# Substitutions in a minibinder against a ribbon-helix-helix protein

The target is a ribbon-helix-helix domain-containing protein.

Target sequence: MCKIFISADPTSYESRTRSVRLHGVVTSIRLENLHWVVLDEIAGRDGMTVAQLIERLYDELVADRGAVGNFSSFLRVCALRYENLIAQGLIPRDATIPIRSLDADRVLGHLPRTPRAVAPPNEEREPNRALN

Starting minibinder sequence: PLSDAELKAFADLAFRLFDEALAERPPGESDDEFLHRFSETISARSGMPEDAQDVLEEQFTKYVEANGARPPSEEQRRAIYEAARAKYPLVNQ

Structure prediction before any mutation:
């Protein structure tokens, strides 16, 4: 058991910083090399640079949650989630198949969307309980 | 989208800016800091479209990660350009 894990190439867990433009601002992101390798693979499957993938993820996260906290941790989770979905056979191992070509509902099931935090439509009166 | 000739012209400009950034390198600057400064220089001075900048900067980043921030040989310049060119149609789609 231990030899499987301690034989990892030390460069794989060495941290490396890359510059990414987010909304015109050059931002530094520091991740371990293994995470960069996985993010490169994800981006490459869909014909994007890693910078383009990261900006898209940032924008989608802001749109979904209004703000971004701990973005480096989120990116690490994305890399692990991708490998987990590959291992489960939910994303094909064949990297020539774009991720965008997959049916998201089929890959993840029909996940409920986060409800929008908007004022509800004007309240409709409860139906009259008088039956009969 | 850019023609091949236009992309090549922007790549040639990026190589000139890379050489300038190397010549202006402050003492103690890390390779990561160099790439940050180079990216800001391209954004400020090149006028290239964002998609062209994305593919070129990706290849410069990979080059520096593999070789350190140093002048690329003629063969390395060709490899950087060809890798960016090969990816450019995909990111523009």
């Amino acid at each position: 058991m231990c030899k499987i894990f301690i034989s990892a190439d030390p460069t794989s867990y060495e941290s490396r910083t890359r510059s990414v433009r987010l909304h015109g601002v050059v931002t530094s992101i520091r991740l371990e090399n293994l995470h960069w390798v996985v993010l490169d693979e994800i981006a490459g499957r869909d014909g994007m640079t890693v910078a383009q993938l990261i900006e898209r993820l940032y924008d989608e996260l802001v749109a979904d949650r209004g703000a971004v906290g701990n973005f480096s941790s989120f990116l690490r989770v994305c890399a692990l989630r991708y490998e987990n979905l590959i291992a489960q056979g939910l994303i094909p191992r064949d990297a020539t198949i774009p991720i965008r070509s997959l049916d998201a509902d089929r890959v993840l099931g029909h996940l409920p969307r986060t409800p929008r935090a908007v004022a509800p439509p004007n309240e409709e009166r409860e139906p009259n309980r008088a039956l009969n | 989208p850019l023609s091949d000739a236009e992309l090549k012209a922007f790549a040639d400009l990026a190589f000139r800016l890379f050489d300038e950034a190397l010549a202006e390198r402050p003492p103690g600057e890390s390779d990561d800091e160099f790439l940050h400064r180079f990216s800001e220089t391209i954004s400020a001075r090149s006028g290239m479209p964002e998609d062209a900048q994305d593919v070129l900067e990706e290849q410069f980043t990979k080059y520096v990660e593999a070789n350190g921030a140093r002048p690329p040989s003629e063969e390395q310049r060709r490899a950087i350009y060809e890798a960016a060119r090969a990816k450019y149609p995909l990111v523009n789609q």

Nothing here is measured in a lab: the structures and the effects of substitutions are all computed predictions.

## Trial 1: Q53H+V91Y

Predicted binding strength for Q53H+V91Y is far lower than for the starting design, our first baseline. In that design, Gln53 on binder helix 3 lies against target Arg21, while Val91 on helix 4 rests on target Met48 and Gln52 and shares a main-chain hydrogen bond with target Gly47. The variant cannot be placed reliably on the target, so we cannot see which new ring causes the trouble.

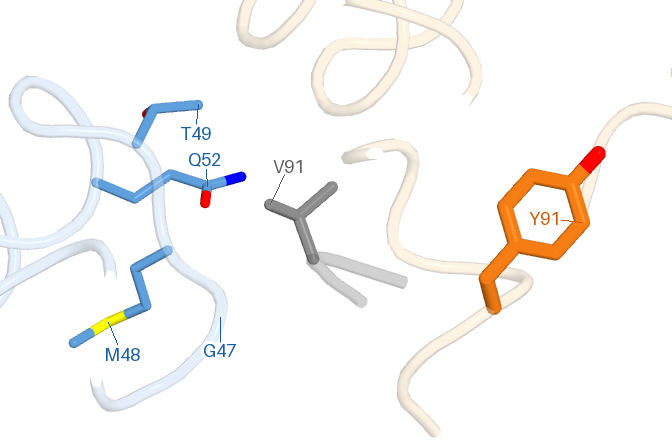
V91Y, with the variant laid onto the earlier pose, showing the old side chain in gray, the new one in orange, and target Gly47, Met48, Thr49 and Gln52 in blue. Dashes in these pictures mark polar contacts in a single prediction; the description keeps to bonds found in a majority of the models.

## Trial 2: E40A+V91I

For E40A+V91I, the prediction is reduced binding. Shortening Glu40 on binder helix 2 removes its contact with target Val26, and the neighbouring Ser39 lets go of that valine too. Binder Ile91 still touches target Met48 but loses Gln52 and the hydrogen bond to Gly47. Both patches thin out, and either could account for the drop.

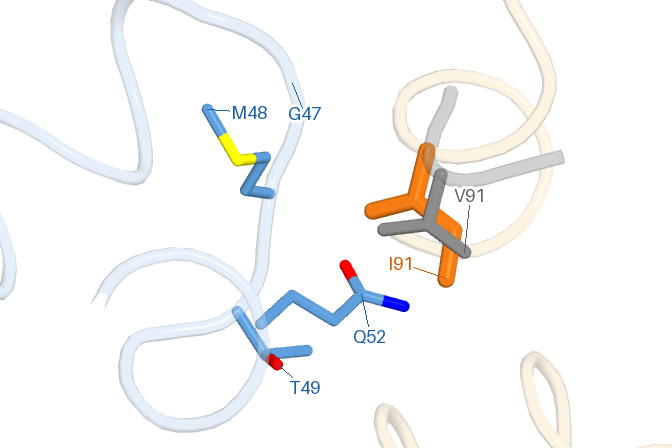
V91I beside target Gly47, Met48, Thr49 and Gln52.

## Trial 3: S39F+E65Q

The binder bearing S39F+E65Q is expected to engage the target far less tightly than the baseline does. Binder Ser39 normally touches target Val26, and Glu65 on helix 3 lies against target Arg16 and forms a salt bridge with Arg18. No dependable pose emerges for the variant. Glutamine keeps roughly the shape of glutamate without the charge that suits those arginines, a plausible cost, though this pair cannot separate it from the added phenylalanine.

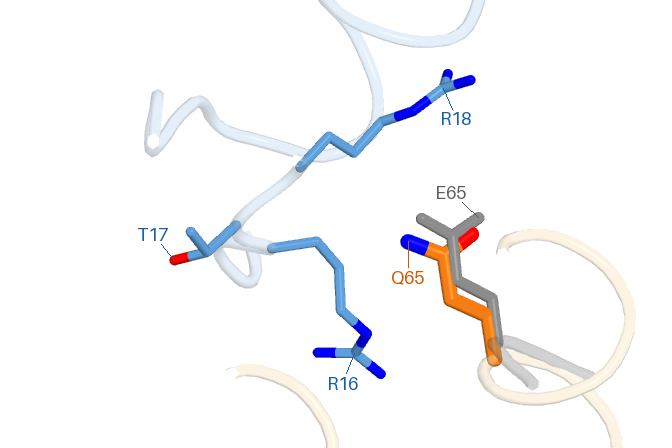
E65Q with target Arg16, Thr17 and Arg18.

## Trial 4: H36W

Computed binding strength for H36W falls far below the baseline. His36, on binder helix 2, hydrogen-bonds to Ser19 and Ser28 on the target's strands and leans on Val26. Tryptophan alone is enough to leave the binding mode unresolved. My inference is that a compact polar ring fits this surface and the much larger indole does not.

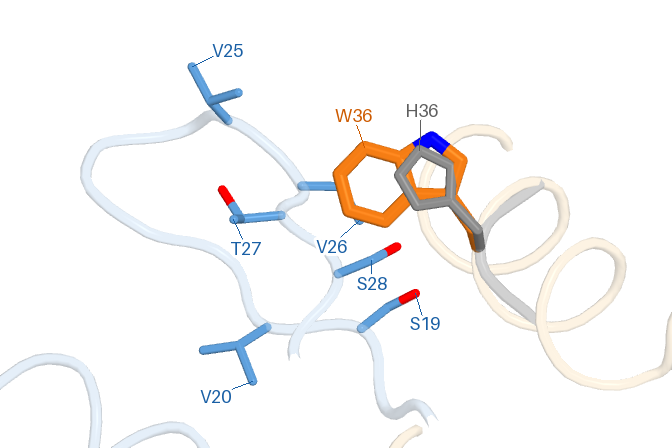
H36W, with the variant superposed on the earlier pose, near target Ser19, Val26 and Ser28.

## Trial 5: D32N+E65W

Next is D32N+E65W, predicted to reduce binding sharply. In the baseline, Asp32 on binder helix 2 touches target Thr17, and binder Glu65 meets the arginines on either side of that threonine. The substitutions strip negative charge from the surface facing this basic strand and add bulk. Either effect could matter, but the variant has no trustworthy pose to inspect.

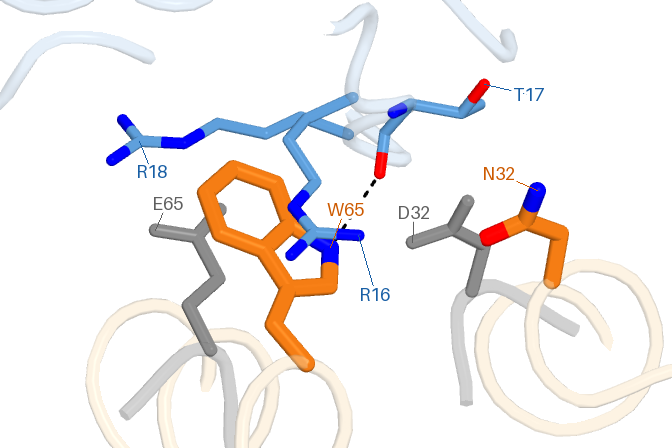
E65W and D32N with target Arg16, Thr17 and Arg18.

## Trial 6: K62Y

With K62Y, the binder is modelled to engage the target more tightly than the baseline does. Lys62, on binder helix 3, only grazes Asp40 on a target helix, whereas tyrosine lies against it and makes a hydrogen bond. Lysine looks like the natural partner for an aspartate, but a rigid ring presenting a hydroxyl apparently does more here than a flexible charged chain. This variant becomes the baseline.

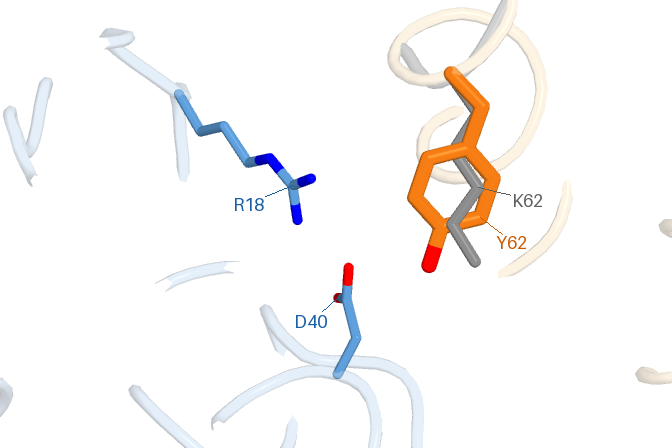
K62Y with target Arg18 and Asp40.

## Trial 7: D51V+E57P

Predicted binding strength for D51V+E57P is lower than for the new baseline. On binder helix 3, Asp51 gives up a hydrogen bond to target Gln52 and Glu57 its salt bridge to target Arg21, and neither replacement makes a lasting contact. Binder Glu50 picks up the arginine, evidently without making good the loss. Proline may also disturb the helix, since it lacks the backbone amide hydrogen.

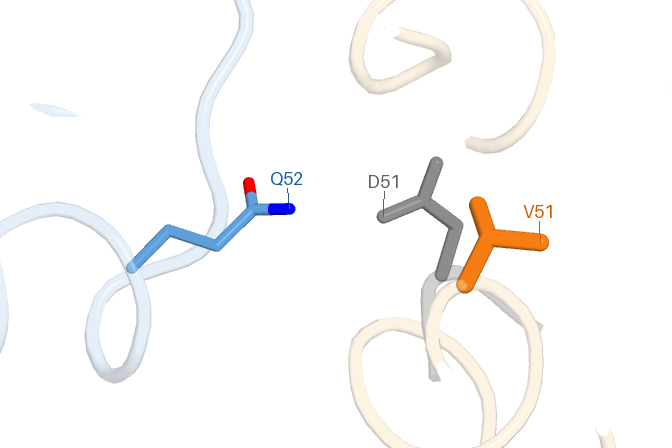
D51V beside target Gln52.

## Trial 8: H36F+K87Q

The computed call on H36F+K87Q is that it reduces binding. Binder Phe36 covers target Ser19 and Val26, just as histidine does in the current baseline, so the contacts show no penalty there. On binder helix 4, Lys87 lies along target Met48 and hydrogen-bonds to its backbone, while the shorter Gln87 merely brushes Met48 and Thr49. The bond from binder Asp51 to target Gln52 also goes. Position 87 shows the clearer loss, but neither substitution is isolated.

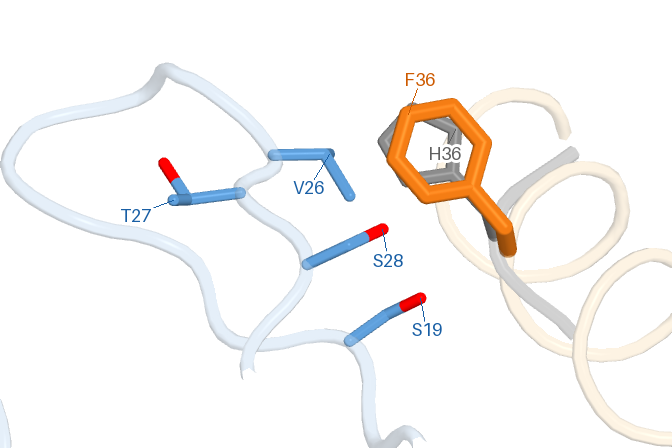
H36F with target Ser19, Val26, Thr27 and Ser28.

## Trial 9: V91H

The binder carrying V91H is predicted to hold the target less tightly than the baseline does. Binder Val91 sits against target Met48 and Gln52, but histidine finds no stable partner. Elsewhere, binder Val55 gains contact with target Thr49 and binder Asp51 loses its hydrogen bond. This single substitution suggests that position 91 suits a small nonpolar side chain.

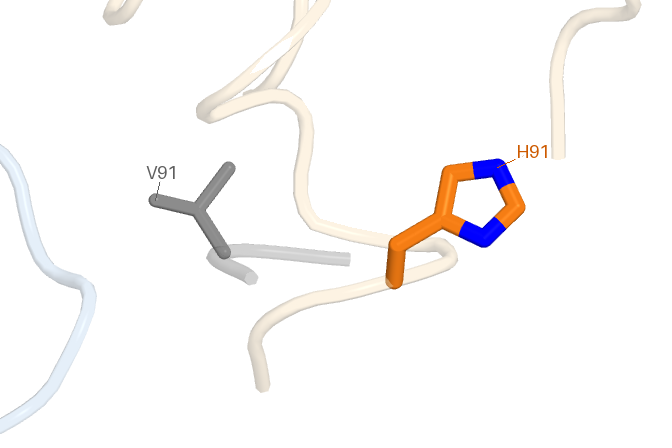
V91H, with the old binder laid onto the new pose and no target residue near enough to draw.

## Trial 10: D32S+D54Q

Modelled binding strength for D32S+D54Q is far below that of the baseline. Asp54, on binder helix 3, normally links target Arg21, through a salt bridge, with target Gln52, through a hydrogen bond. A longer, neutral glutamine cannot keep the ion pair. The variant's position on the target is uncertain, however, and changing binder Asp32 beside target Thr17 may contribute.

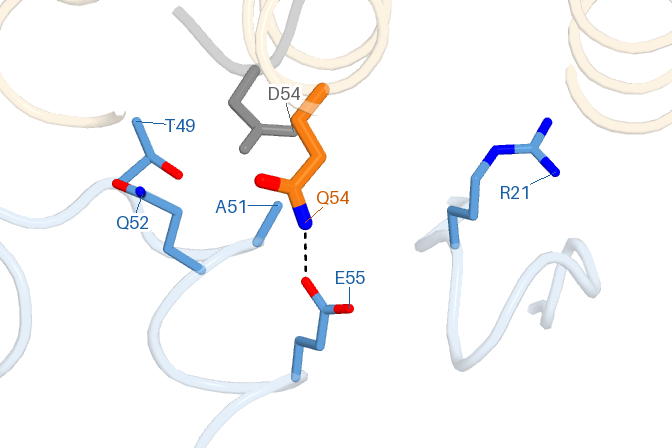
D54Q among target Arg21, Thr49, Ala51, Gln52 and Glu55.

## Trial 11: D54M+E65S

Turning to D54M+E65S, the prediction is a large loss of binding. Methionine cannot reproduce the salt bridge from binder Asp54 to target Arg21, nor serine the one from binder Glu65 to target Arg18. No convincing complex results. I suspect helix 3 needs its acids facing those arginines, though the share of each is unknown.

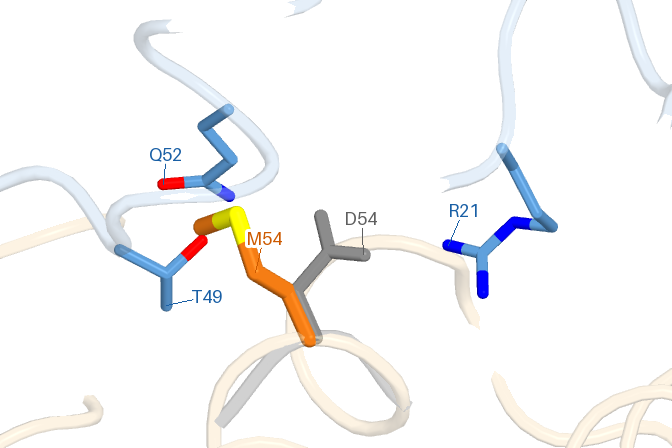
D54M, with the variant overlaid on the earlier pose, near target Arg21, Thr49 and Gln52.

## Trial 12: S39F+E57D

The binder bearing S39F+E57D is predicted to engage the target more tightly than the baseline does. Where binder Ser39 touches only target Val26, Phe39 spreads over Ser19 as well, and its backbone hydrogen-bonds to Arg21. Binder Asp57 keeps the salt bridge to that arginine on a shorter tether. The arginine also gains hydrogen bonds from binder Ser43 and Gln53, while losing its pairing with Asp54.

Better coverage of the strands or the rearranged polar network could explain the gain, and both substitutions enter the baseline. Since Phe39 is acceptable here, E65Q becomes the likelier culprit in trial 3.

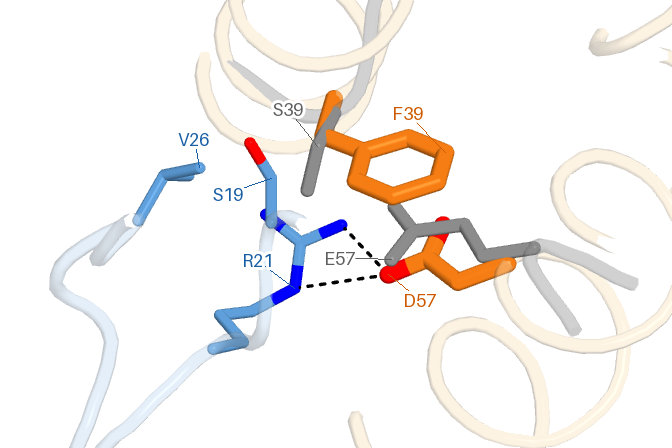
S39F and E57D with target Ser19, Arg21 and Val26.

## Trial 13: E50D+L90R

Computed binding strength for E50D+L90R is about level with the baseline. Binder Glu50 sits near the like charge of target Glu55, whereas Asp50 pairs with target Arg21. On helix 4, Leu90 hardly reaches target Gly47, while Arg90 lies against it and hydrogen-bonds to the backbone of target Gly44. Binder Phe39 and Ser43 lose their hydrogen bonds to Arg21, however, so gains and losses may cancel. The pair is not carried forward.

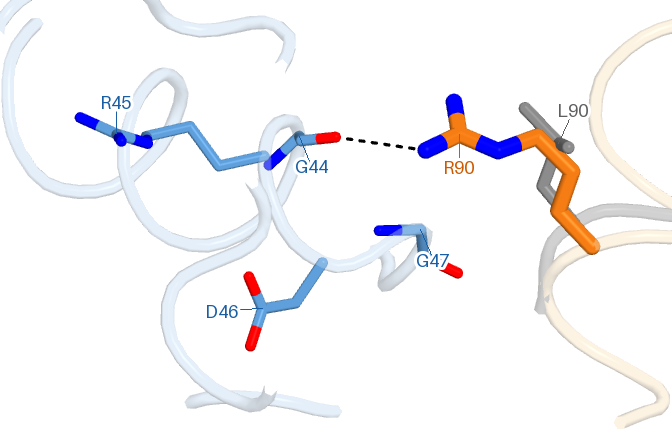
L90R beside target Gly44, Arg45, Asp46 and Gly47.

## Trial 14: F38L+S43Q

For F38L+S43Q, the prediction is enhanced binding. On binder helix 2, Ser43 hydrogen-bonds to target Arg21; the longer Gln43 lies along that arginine and reaches Gly24 in a target loop, bonding to its backbone. Binder Asp54 regains its salt bridge to Arg21 as Phe39 and Gln53 give up their hydrogen bonds to it. Binder residue 38 has no persistent target contact either way, so glutamine is the likelier contributor, though leucine could act indirectly. Both join the baseline.

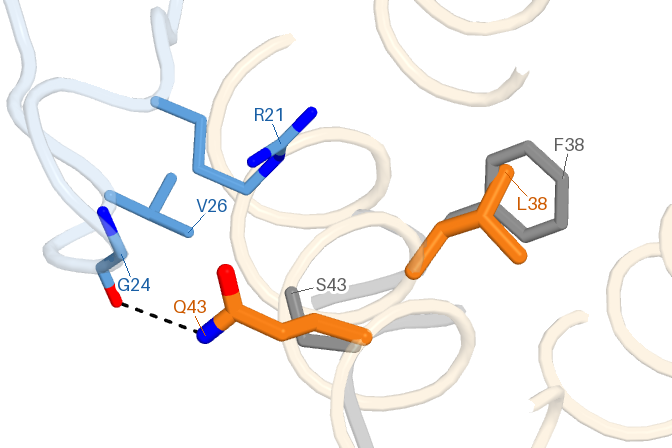
S43Q and F38L with target Arg21, Gly24 and Val26.

## Trial 15: H36Q+Q43A

With H36Q+Q43A, the binder is expected to grip the target far less tightly than the baseline does. Binder Gln36 still touches target Val26 but loses the histidine's hydrogen bond to that backbone and its contact with Ser19. Binder Ala43 falls short of target Gly24 and only skims Arg21. Binder Phe39 also slips off Val26, which suggests a general loosening along helix 2.

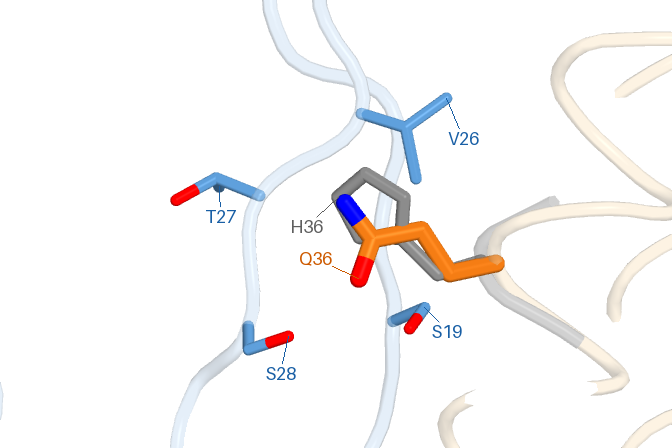
H36Q near target Ser19, Val26, Thr27 and Ser28.

## Trial 16: H36I+E65Q

Predicted binding strength for H36I+E65Q is far lower than for the baseline. Binder Glu65 now forms salt bridges with target Arg16 and Arg18, which glutamine cannot do, and isoleucine has no side-chain donor to replace the bond from binder His36 to the target's Val26 backbone. The variant has no reliable placement, so these explanations rest on the old contacts alone.

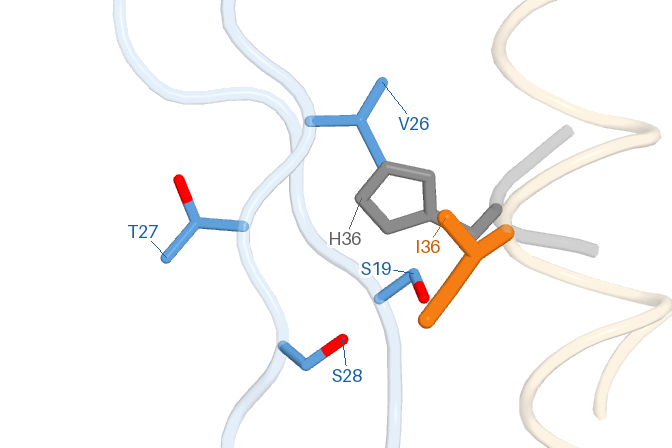
H36I beside target Ser19, Val26, Thr27 and Ser28.

## Trial 17: Q43D+D57T

The computed call on Q43D+D57T is greatly reduced binding. Binder Asp43 gains a salt bridge to target Arg21 but leaves Gly24, and binder Thr57 makes no steady contact in place of the aspartate's ion pair. Binder Glu50 also takes up the arginine, while Asp54 loses both that salt bridge and its hydrogen bond to target Gln52. Where the acids sit around Arg21 seems to matter more than simply supplying them.

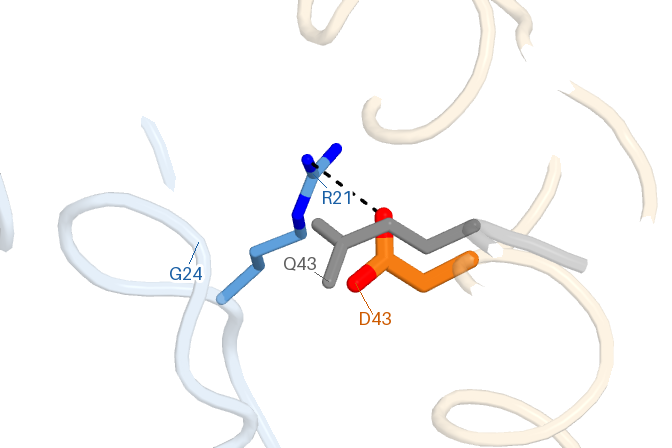
Q43D with target Arg21 and Gly24.

## Trial 18: Q43V+V91I

The binder bearing Q43V+V91I is modelled to engage the target less tightly than the baseline does. Binder Val43 stays against target Arg21 but loses Gly24, and binder Ile91 touches target Gly47 and Met48 but, as in trial 2, loses Gln52. Although binder Asp32 and Phe39 gain contacts, helix 3 loses the Asp57 salt bridge and the bond from Glu58 to the backbone of target Val50. Either substitution could drive this shift, and neither is kept.

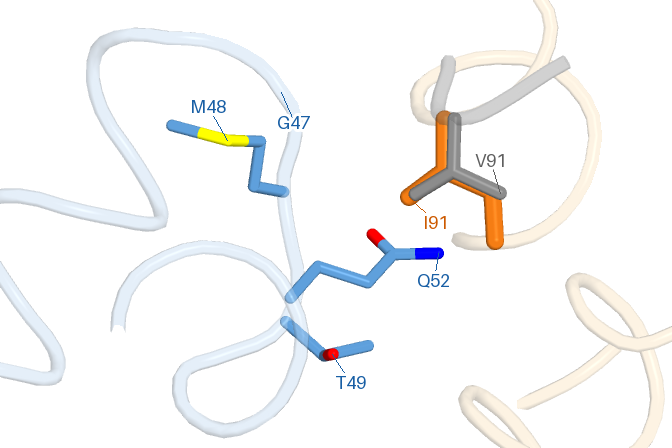
V91I with target Gly47, Met48, Thr49 and Gln52.

## F38L+S39F+S43Q+E57D+K62Y

The best design overall comes from trial 14 and carries F38L+S39F+S43Q+E57D+K62Y. It is predicted to bind far better than the starting design, and its interface is modelled with confidence.

Final sequence: PLSDAELKAFADLAFRLFDEALAERPPGESDDEFLHRLFETIQARSGMPEDAQDVLDEQFTYYVEANGARPPSEEQRRAIYEAARAKYPLVNQ

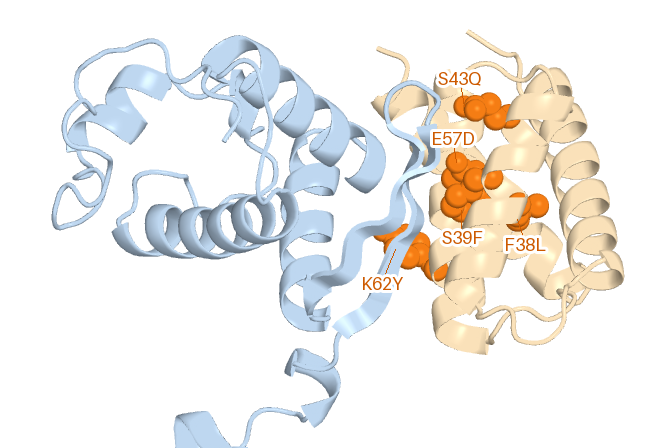
The whole final complex, with the target in pale blue, the binder in pale orange and the side chains that differ from the start as orange spheres.

## What this target wants from a binder

The predictions favor an acidic helix 3 facing the target's arginines: Asp54 and Asp57 at target Arg21, and Glu65 at target Arg16 and Arg18. On the same helix, Glu58 holds the backbone of target Val50, and Tyr62 lies against and hydrogen-bonds to target Asp40. That tyrosine is the only gain traced to a single substitution.

On binder helix 2, they favor a compact polar ring at 36 and an aromatic at 39, both over target Ser19 and Val26, with a glutamine at 43 long enough to bond to the backbone of target Gly24. The evidence for 39 and 43 comes from paired substitutions. On helix 4, they favor a small hydrophobic Val91 against target Met48 and Gln52, and probably Lys87 reaching the Met48 backbone.

The predictions argue most directly against tryptophan at binder position 36 and histidine at 91, and every other variant that changes those positions also fares worse. They also discourage removing the charge at 54, 57 or 65, replacing Asp32, or shortening Gln43, although each of these is seen only alongside another substitution. Finally, they give no reward for a new salt bridge to target Arg21 when it comes at the expense of the existing network around that residue.